# Mutations in a nanobody designed against ribosomal protein bS6m

The target is small ribosomal subunit protein bS6m.

Target sequence: MPRYELALILKAMRRPETAAALKRTIESLMDRGAIVRNLESLGERALPYRISSHSQQHSRGGYFLVDFYAPTSAVENILEHLARDIDVVRPNIVKHPLTQEVKECDGIVPVPLEEKLYSTKRRKK

Starting nanobody, numbered sequentially: QLQLVESGGGLVQAGGSMRLSCAASRNLVFADQGWHRQAPGKQRELVAKIFLGEPEYADSVKGRFTISRDNTKNTVYLQMNSLKVEDTAVYYCAARDTLSEREYWGQGTQVTVSS

Backbone model:
Amino acid sequence: MPRYELALILKAMRRPETAAALKRTIESLMDRGAIVRNLESLGERALPYRISSHSQQHSRGGYFLVDFYAPTSAVENILEHLARDIDVVRPNIVKHPLTQEVKECDGIVPVPLEEKLYSTKRRKK
Amino acid sequence: QLQLVESGGGLVQAGGSMRLSCAASRNLVFADQGWHRQAPGKQRELVAKIFLGEPEYADSVKGRFTISRDNTKNTVYLQMNSLKVEDTAVYYCAARDTLSEREYWGQGTQVTVSS
């Protein structure tokens, strides 16, 4: 399955409403066969200009990134579903700029037990 | 870094159409991208921009120009119809990353509209 980023702008709302909208968004991705890797909040920010959504104009929004895998055929359906959500100002899905990172340096199996206490990130040039 | 490359400019007769393309070297997820133009002896002016599918146009081009983005090709297009001699200018692709607030500019492409 290809890897995508969902660029999500939610309308400015209180924390409980924002959390509910994010929950709906993640559930709708998984219902359509997505595997969600990460959800990141980038904060509430000004929009570059006022944007109309669901008969309301917005000058600010909550910015979020969702990193996920999904079937290519699901992407359009995901976008259409999110566009109908009254709390979503704009969804946008792009292919992830990096393919899956190959080097998870702490592989699962070969580390002897006593050495696990001193695991270090590889610091490479 | 991000590089923007314009293409599609040239000579066209008044009333004609032309499409400009701006290819970006990588995706900007929350990019405010668009086109500016500068005619000889004039200041550079906004023509059109687009943010997450929401376009904005200068009054002088509304109804004649259409901006769009192809996320699969990281390319922004400006479809210019009903061109007028006063549309003659160097057209610059620009992008602003709304997260970092860095601005990026292309080299410009000449559009010349002859009467």

All structures and effects described here are computational predictions, and none is confirmed by experiment.

## L52M

L52M is likely an improvement. In the starting design, this CDR2 leucine rests against target I9, R90 and N92, with a backbone hydrogen bond to R90. Methionine keeps these contacts and also reaches target A7, suggesting that its longer, flexible chain fits the strand surface more fully. This variant becomes the template, the best design so far, on which further mutations are made.

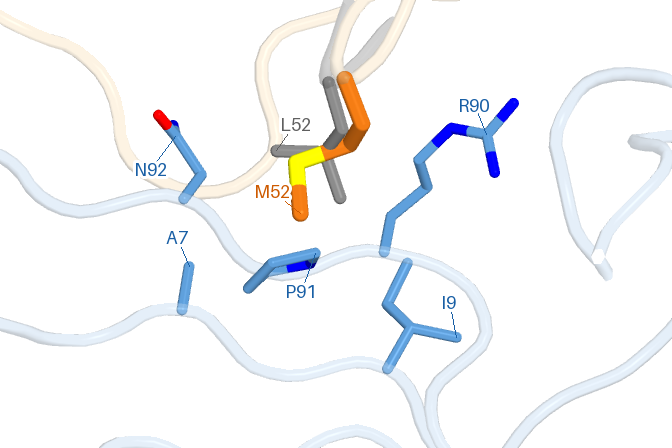
L52M beside target A7, I9 and R90 to N92, with the old side chain gray, the new one orange and target residues blue. The close-ups each come from a single predicted structure, whose polar contacts are dashed; the text goes by what most predictions agree on, which may be fewer bonds.

## E54S and T98V

The predicted call for E54S with T98V is enhanced binding. Serine keeps the backbone hydrogen bond to target Y49 and the contact with I51, gives up packing against Y49, and replaces a salt bridge to target R90 with a hydrogen bond. In CDR3, threonine only grazes target R45 and Y63, whereas the similarly sized but nonpolar valine settles against P48 and Y63. Either mutation could supply the gain, and both enter the template.

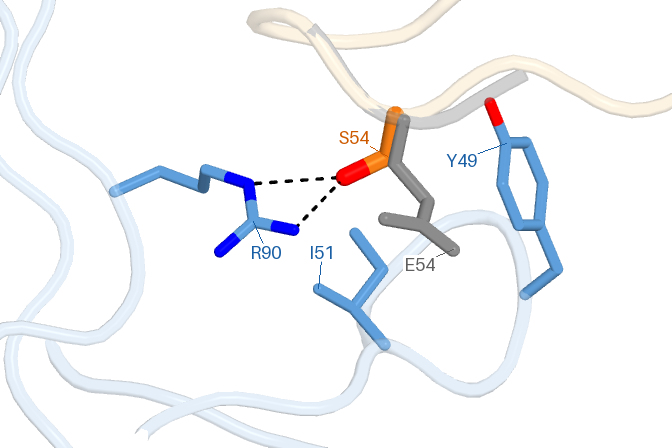
E54S with target Y49, I51 and R90.

## I50F and L99I

Per the model, I50F with L99I probably impairs recognition of the target severely. In the template, binder I50 only brushes target Y49, while binder L99 lies against target L42 and R45. The variant has no reliable pose, so contacts cannot say whether added bulk at 50 or altered branching at 99 is responsible. The template is unchanged.

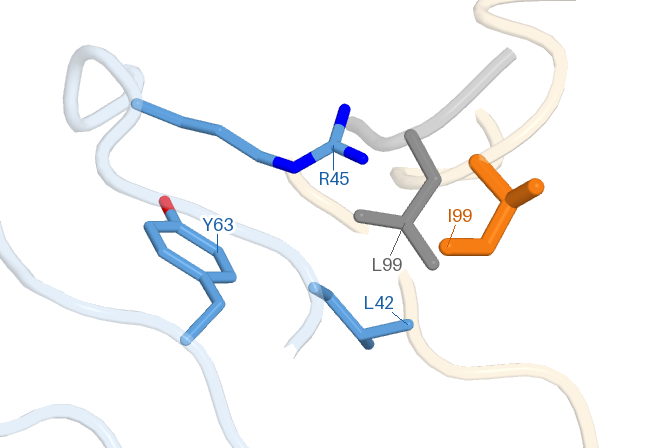
L99I laid onto the template's pose, near target L42, R45 and Y63.

## M52T and P55I

M52T with P55I is likely a large setback. Threonine retains the backbone hydrogen bond and packing with target R90 but loses A7, I9 and N92. Binder position 55 stays at the fringe of target Y49. Lost coverage by the short, polar threonine is the plausible cause, although removing proline may also loosen the loop. Neither mutation is kept.

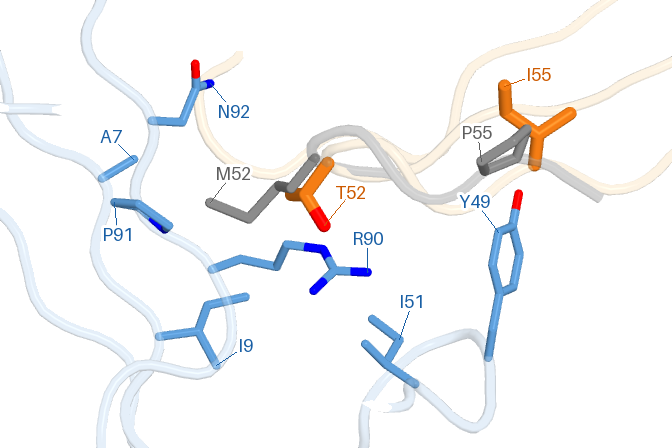
M52T and P55I with target A7, I9, Y49, R90 and N92.

## D32N and E56Y

For D32N with E56Y, the prediction is enhanced binding. Before and after, binder position 32 contacts target P48 and position 56 contacts target Y49. Both mutations remove a negative charge beside these uncharged rings, and tyrosine offers an aromatic partner, which may explain the joint gain. Elsewhere, binder V29 gains target E5 and binder M52 gains target P91, while binder S54 loses its hydrogen bond to target R90. Both mutations join the template.

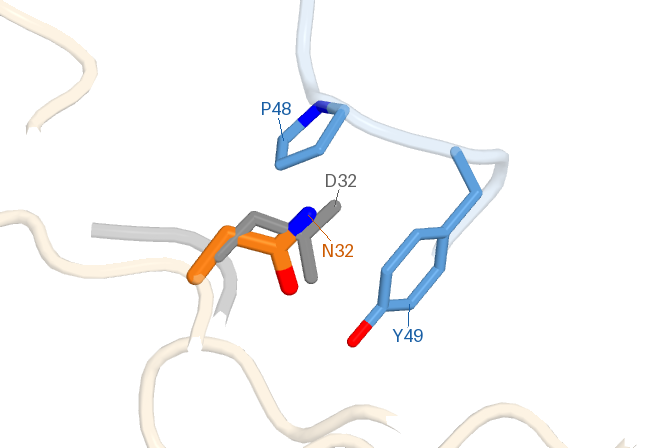
D32N with target P48 and Y49.

## N32G and Y56F

The model indicates that N32G with Y56F probably impairs recognition. Glycine loses the contact with target P48 and finds no stable replacement, while phenylalanine still lies against target Y49. This points toward position 32, though the missing tyrosine hydroxyl may also matter. The template stands.

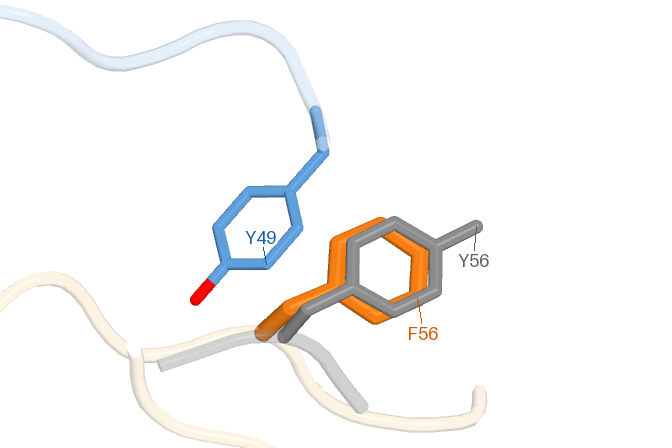
Y56F beside target Y49.

## I50W and L99Y

I50W with L99Y is likely a major setback. Large aromatics replace binder I50, marginal to the interface, and binder L99, which touches target L42. The model cannot place this variant with confidence. Crowding within the nanobody or against the target is conceivable, and both mutations are dropped.

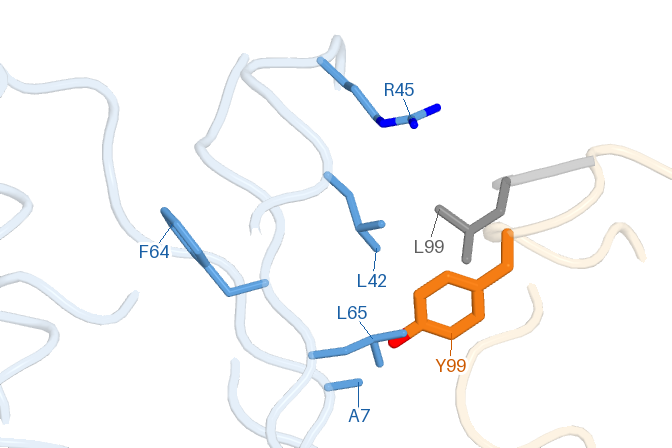
L99Y laid onto the template's pose, near target L42, R45 and L65.

## N32D and M52L

The predicted call for N32D with M52L, both reversions to starting residues, is greatly reduced binding. Aspartate still meets target P48 but restores a charge there. Leucine keeps target I9, R90 and N92 and loses A7 and P91. This agrees with methionine's earlier advantage, although the share due to each mutation is unknown. Neither is retained.

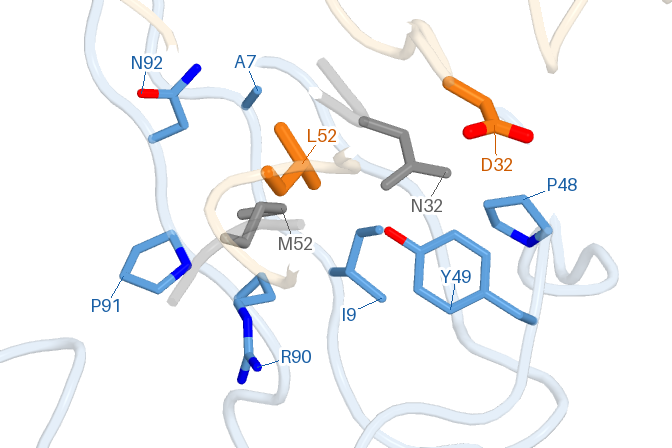
M52L and N32D with target A7, I9, P48, R90 and P91.

## F30Y and R102D

Per the model, F30Y with R102D probably weakens recognition sharply. Binder F30 occupies a hydrophobic patch formed by target A7, I9, Y63 and L65, whereas binder R102 only skims target K125. Burying a hydroxyl in that patch could be costly, but no dependable pose emerges and the charge reversal may contribute. The template is kept.

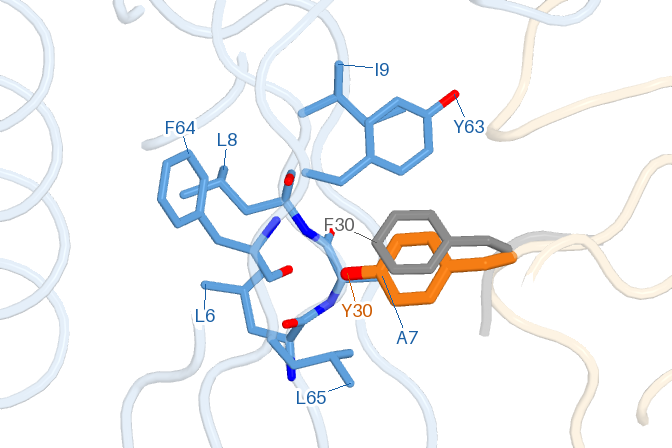
F30Y laid onto the template's pose, among target A7, I9, Y63 and L65.

## M52G and P55T

M52G with P55T is likely a severe setback. Glycine removes the side chain that spans target A7, I9 and R90 to N92, and threonine replaces a proline with little target contact. Lost packing and a more flexible CDR2 are reasonable explanations, but the predicted pose is too uncertain to check them. Both mutations are discarded.

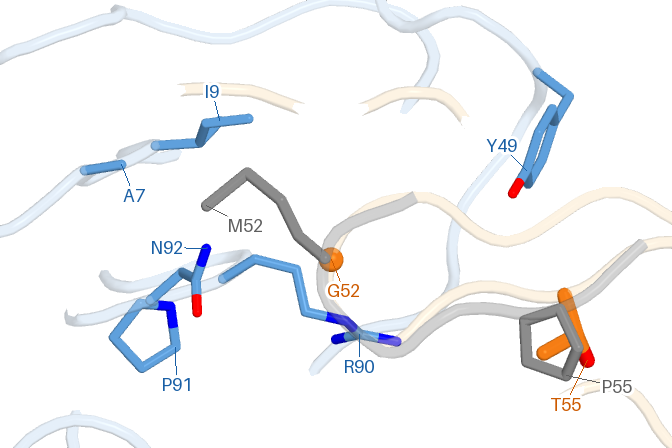
M52G and P55T laid onto the template's pose, near target A7, I9, Y49 and R90.

## M52L and S54E

For M52L with S54E, the prediction is reduced binding. Leucine again loses target A7 and P91, and here also the backbone hydrogen bond to R90. Glutamate restores the salt bridge to target R90 and adds packing against Y49 and R90. These additions do not bring the pair level with the template, which stays in place.

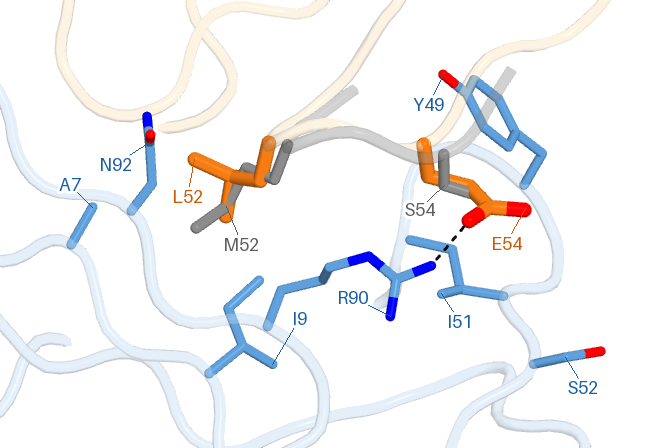
M52L and S54E with target A7, I9, Y49, I51 and R90.

## S54D

According to the model, S54D probably impairs recognition greatly. Aspartate keeps the backbone hydrogen bond to target Y49 and forms a salt bridge with R90, but leaves I51. Nearby, binder F51 loses target Y63, and binder M52 loses its backbone hydrogen bond to target R90. The charge pair appears to come at the expense of the fit of CDR2, and serine is retained.

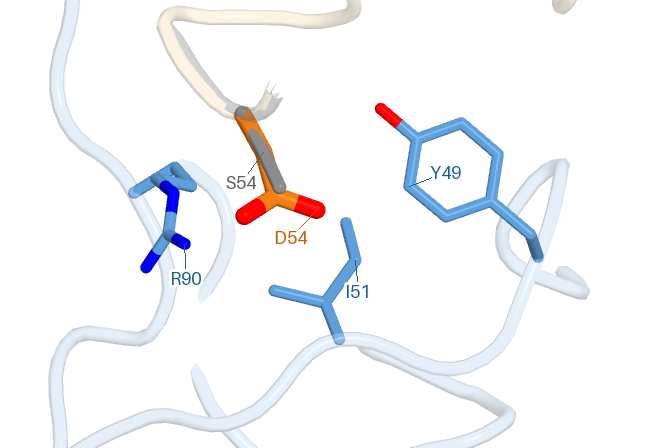
S54D with target Y49, I51 and R90, the template laid onto the variant's pose.

## N27I

N27I is likely a wash. Asparagine and isoleucine both rest on target V94, so greater hydrophobicity at this CDR1 position brings no evident benefit. Binder V29 loses target E5 and binder M52 loses target P91, which suggests that those contacts are not decisive. The template keeps N27.

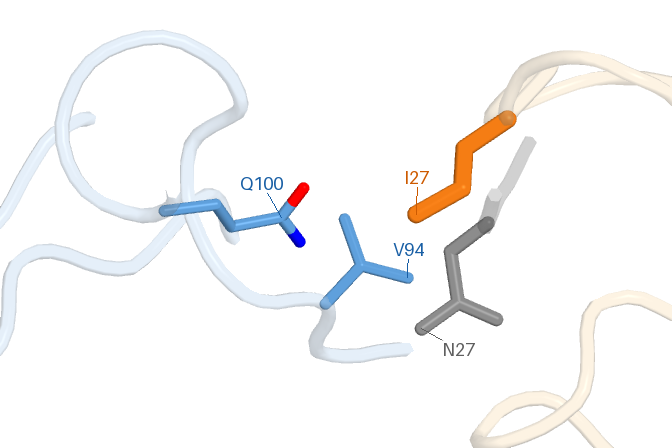
N27I with target V94 and Q100.

## F30D and N32E

The predicted call for F30D with N32E is much weaker binding. Aspartate makes no lasting contact where phenylalanine covers target A7, I9, Y63 and L65, while glutamate maintains contact with target P48. The nanobody shifts, and its V29 leaves target L65 for A7, N92 and V94. A carboxylate is probably a poor substitute for the ring on this hydrophobic patch, and the charge at 32 may add to the penalty. Neither mutation is adopted.

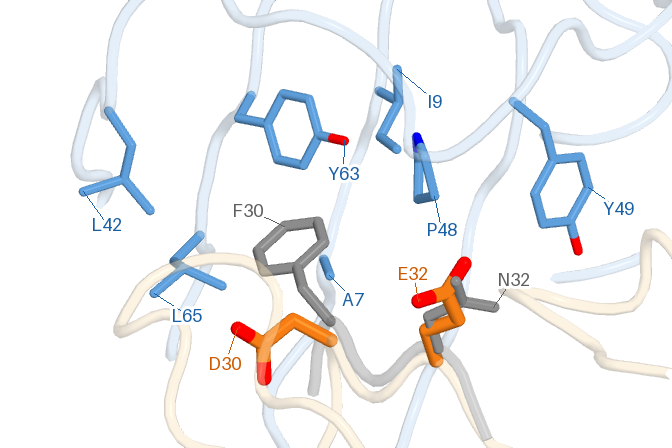
F30D and N32E with target A7, I9, P48, Y63 and L65.

## L99F

Per the model, L99F probably impairs recognition. Leucine contacts target L42, and phenylalanine extends to R45 and Y63 as well. Binder N27 also gains a hydrogen bond to the backbone of target K95. The contacts do not readily explain the decline, and the template keeps leucine.

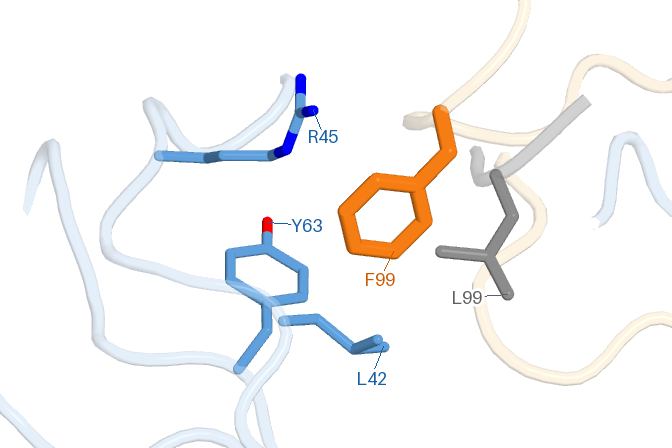
L99F with target L42, R45 and Y63.

## S54Y

S54Y is likely a large setback. Tyrosine preserves serine's contacts, adds packing against target Y49 and R90, and forms a hydrogen bond to the backbone of target V89. In CDR1, however, binder N27 loses target V94, and binder V29 trades target E5 and L65 for A7. Accommodating the ring may disturb the other side of the interface. Serine stays.

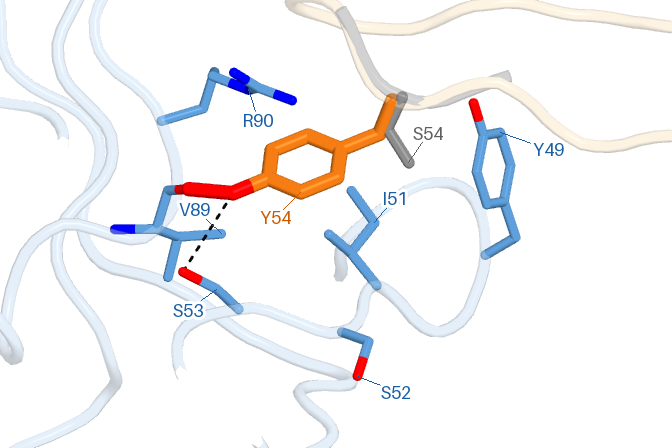
S54Y with target Y49, I51, V89 and R90.

## F51R

For F51R, the prediction is sharply reduced binding. Binder F51 nestles among target I9, P48, Y49, I51 and Y63, with a backbone hydrogen bond to Y49. Arginine yields no trustworthy pose, plausibly because a charged, flexible chain cannot replace an aromatic ring in this largely nonpolar pocket. The mutation is not carried forward.

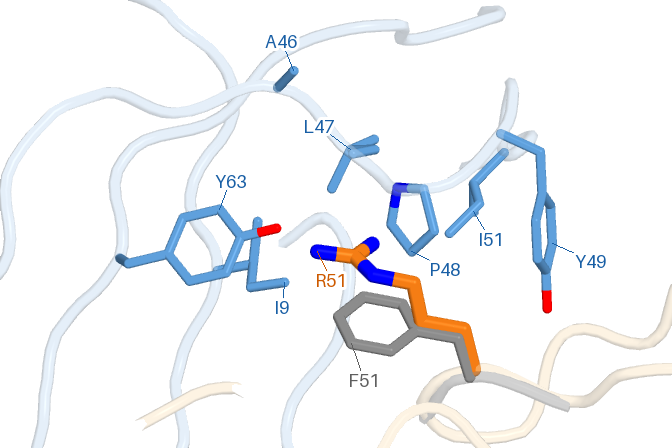
F51R laid onto the template's pose, among target I9, P48, Y49, I51 and Y63.

## V29T

The model suggests that V29T probably impairs recognition severely. Binder V29 lies against target E5 and L65, and the threonine variant cannot be positioned reliably. Because threonine nearly matches valine in shape, the likely difficulty is a hydroxyl replacing a methyl near target L65, or an effect on the conformation of CDR1. Valine is retained.

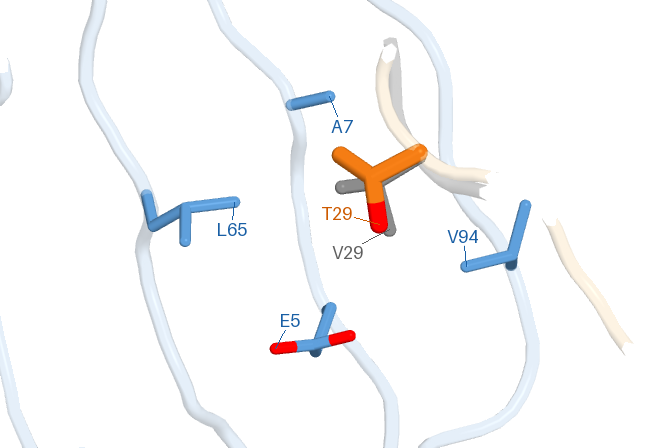
V29T laid onto the template's pose, near target E5, A7, L65 and V94.

## Final design: D32N, L52M, E54S, E56Y and T98V

The best design overall is the template established by D32N and E56Y. It is predicted to be far better than the starting nanobody, and its interface is modelled with confidence.

Final sequence: QLQLVESGGGLVQAGGSMRLSCAASRNLVFANQGWHRQAPGKQRELVAKIFMGSPYYADSVKGRFTISRDNTKNTVYLQMNSLKVEDTAVYYCAARDVLSEREYWGQGTQVTVSS

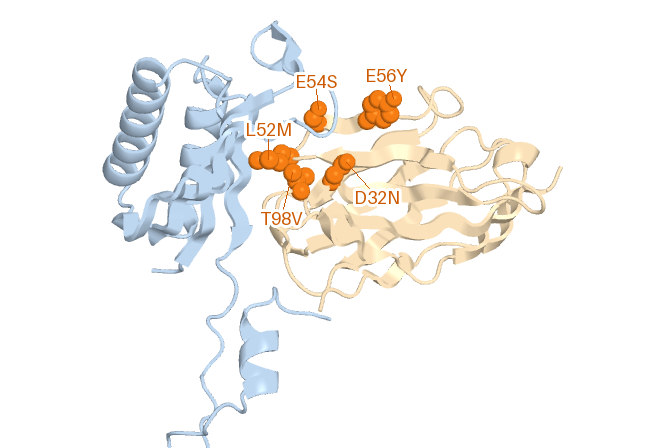
The final complex, with the target pale blue, the binder pale orange and the side chains that differ from the start as orange spheres.

The predictions favor a hydrophobic core built from CDR1 and CDR2. Binder F30 covers target A7, I9, Y63 and L65, with a nonpolar valine beside it at 29. Binder F51 fills the pocket between target I9, Y63 and the P48 to I51 segment, and methionine at binder position 52 reaches across target A7, I9 and R90 to N92 better than leucine does. Backbone hydrogen bonds to target Y49 and R90 anchor CDR2.

Around this core, the predictions favor a small, neutral serine at binder position 54 and leucine at 99, while position 27 accepts asparagine or isoleucine. Uncharged N32, Y56 and V98 in the binder appear to suit target P48, Y49 and Y63, respectively, although their support comes only from paired mutations.

The predictions disfavor a hydroxyl at binder position 29, arginine at 51, aspartate or tyrosine at 54, and phenylalanine at 99. Paired mutations also caution against polarity at 30, aromatics at 50 and short side chains at 52. At 54 and 99, an added salt bridge or a larger contact surface does not by itself improve predicted binding.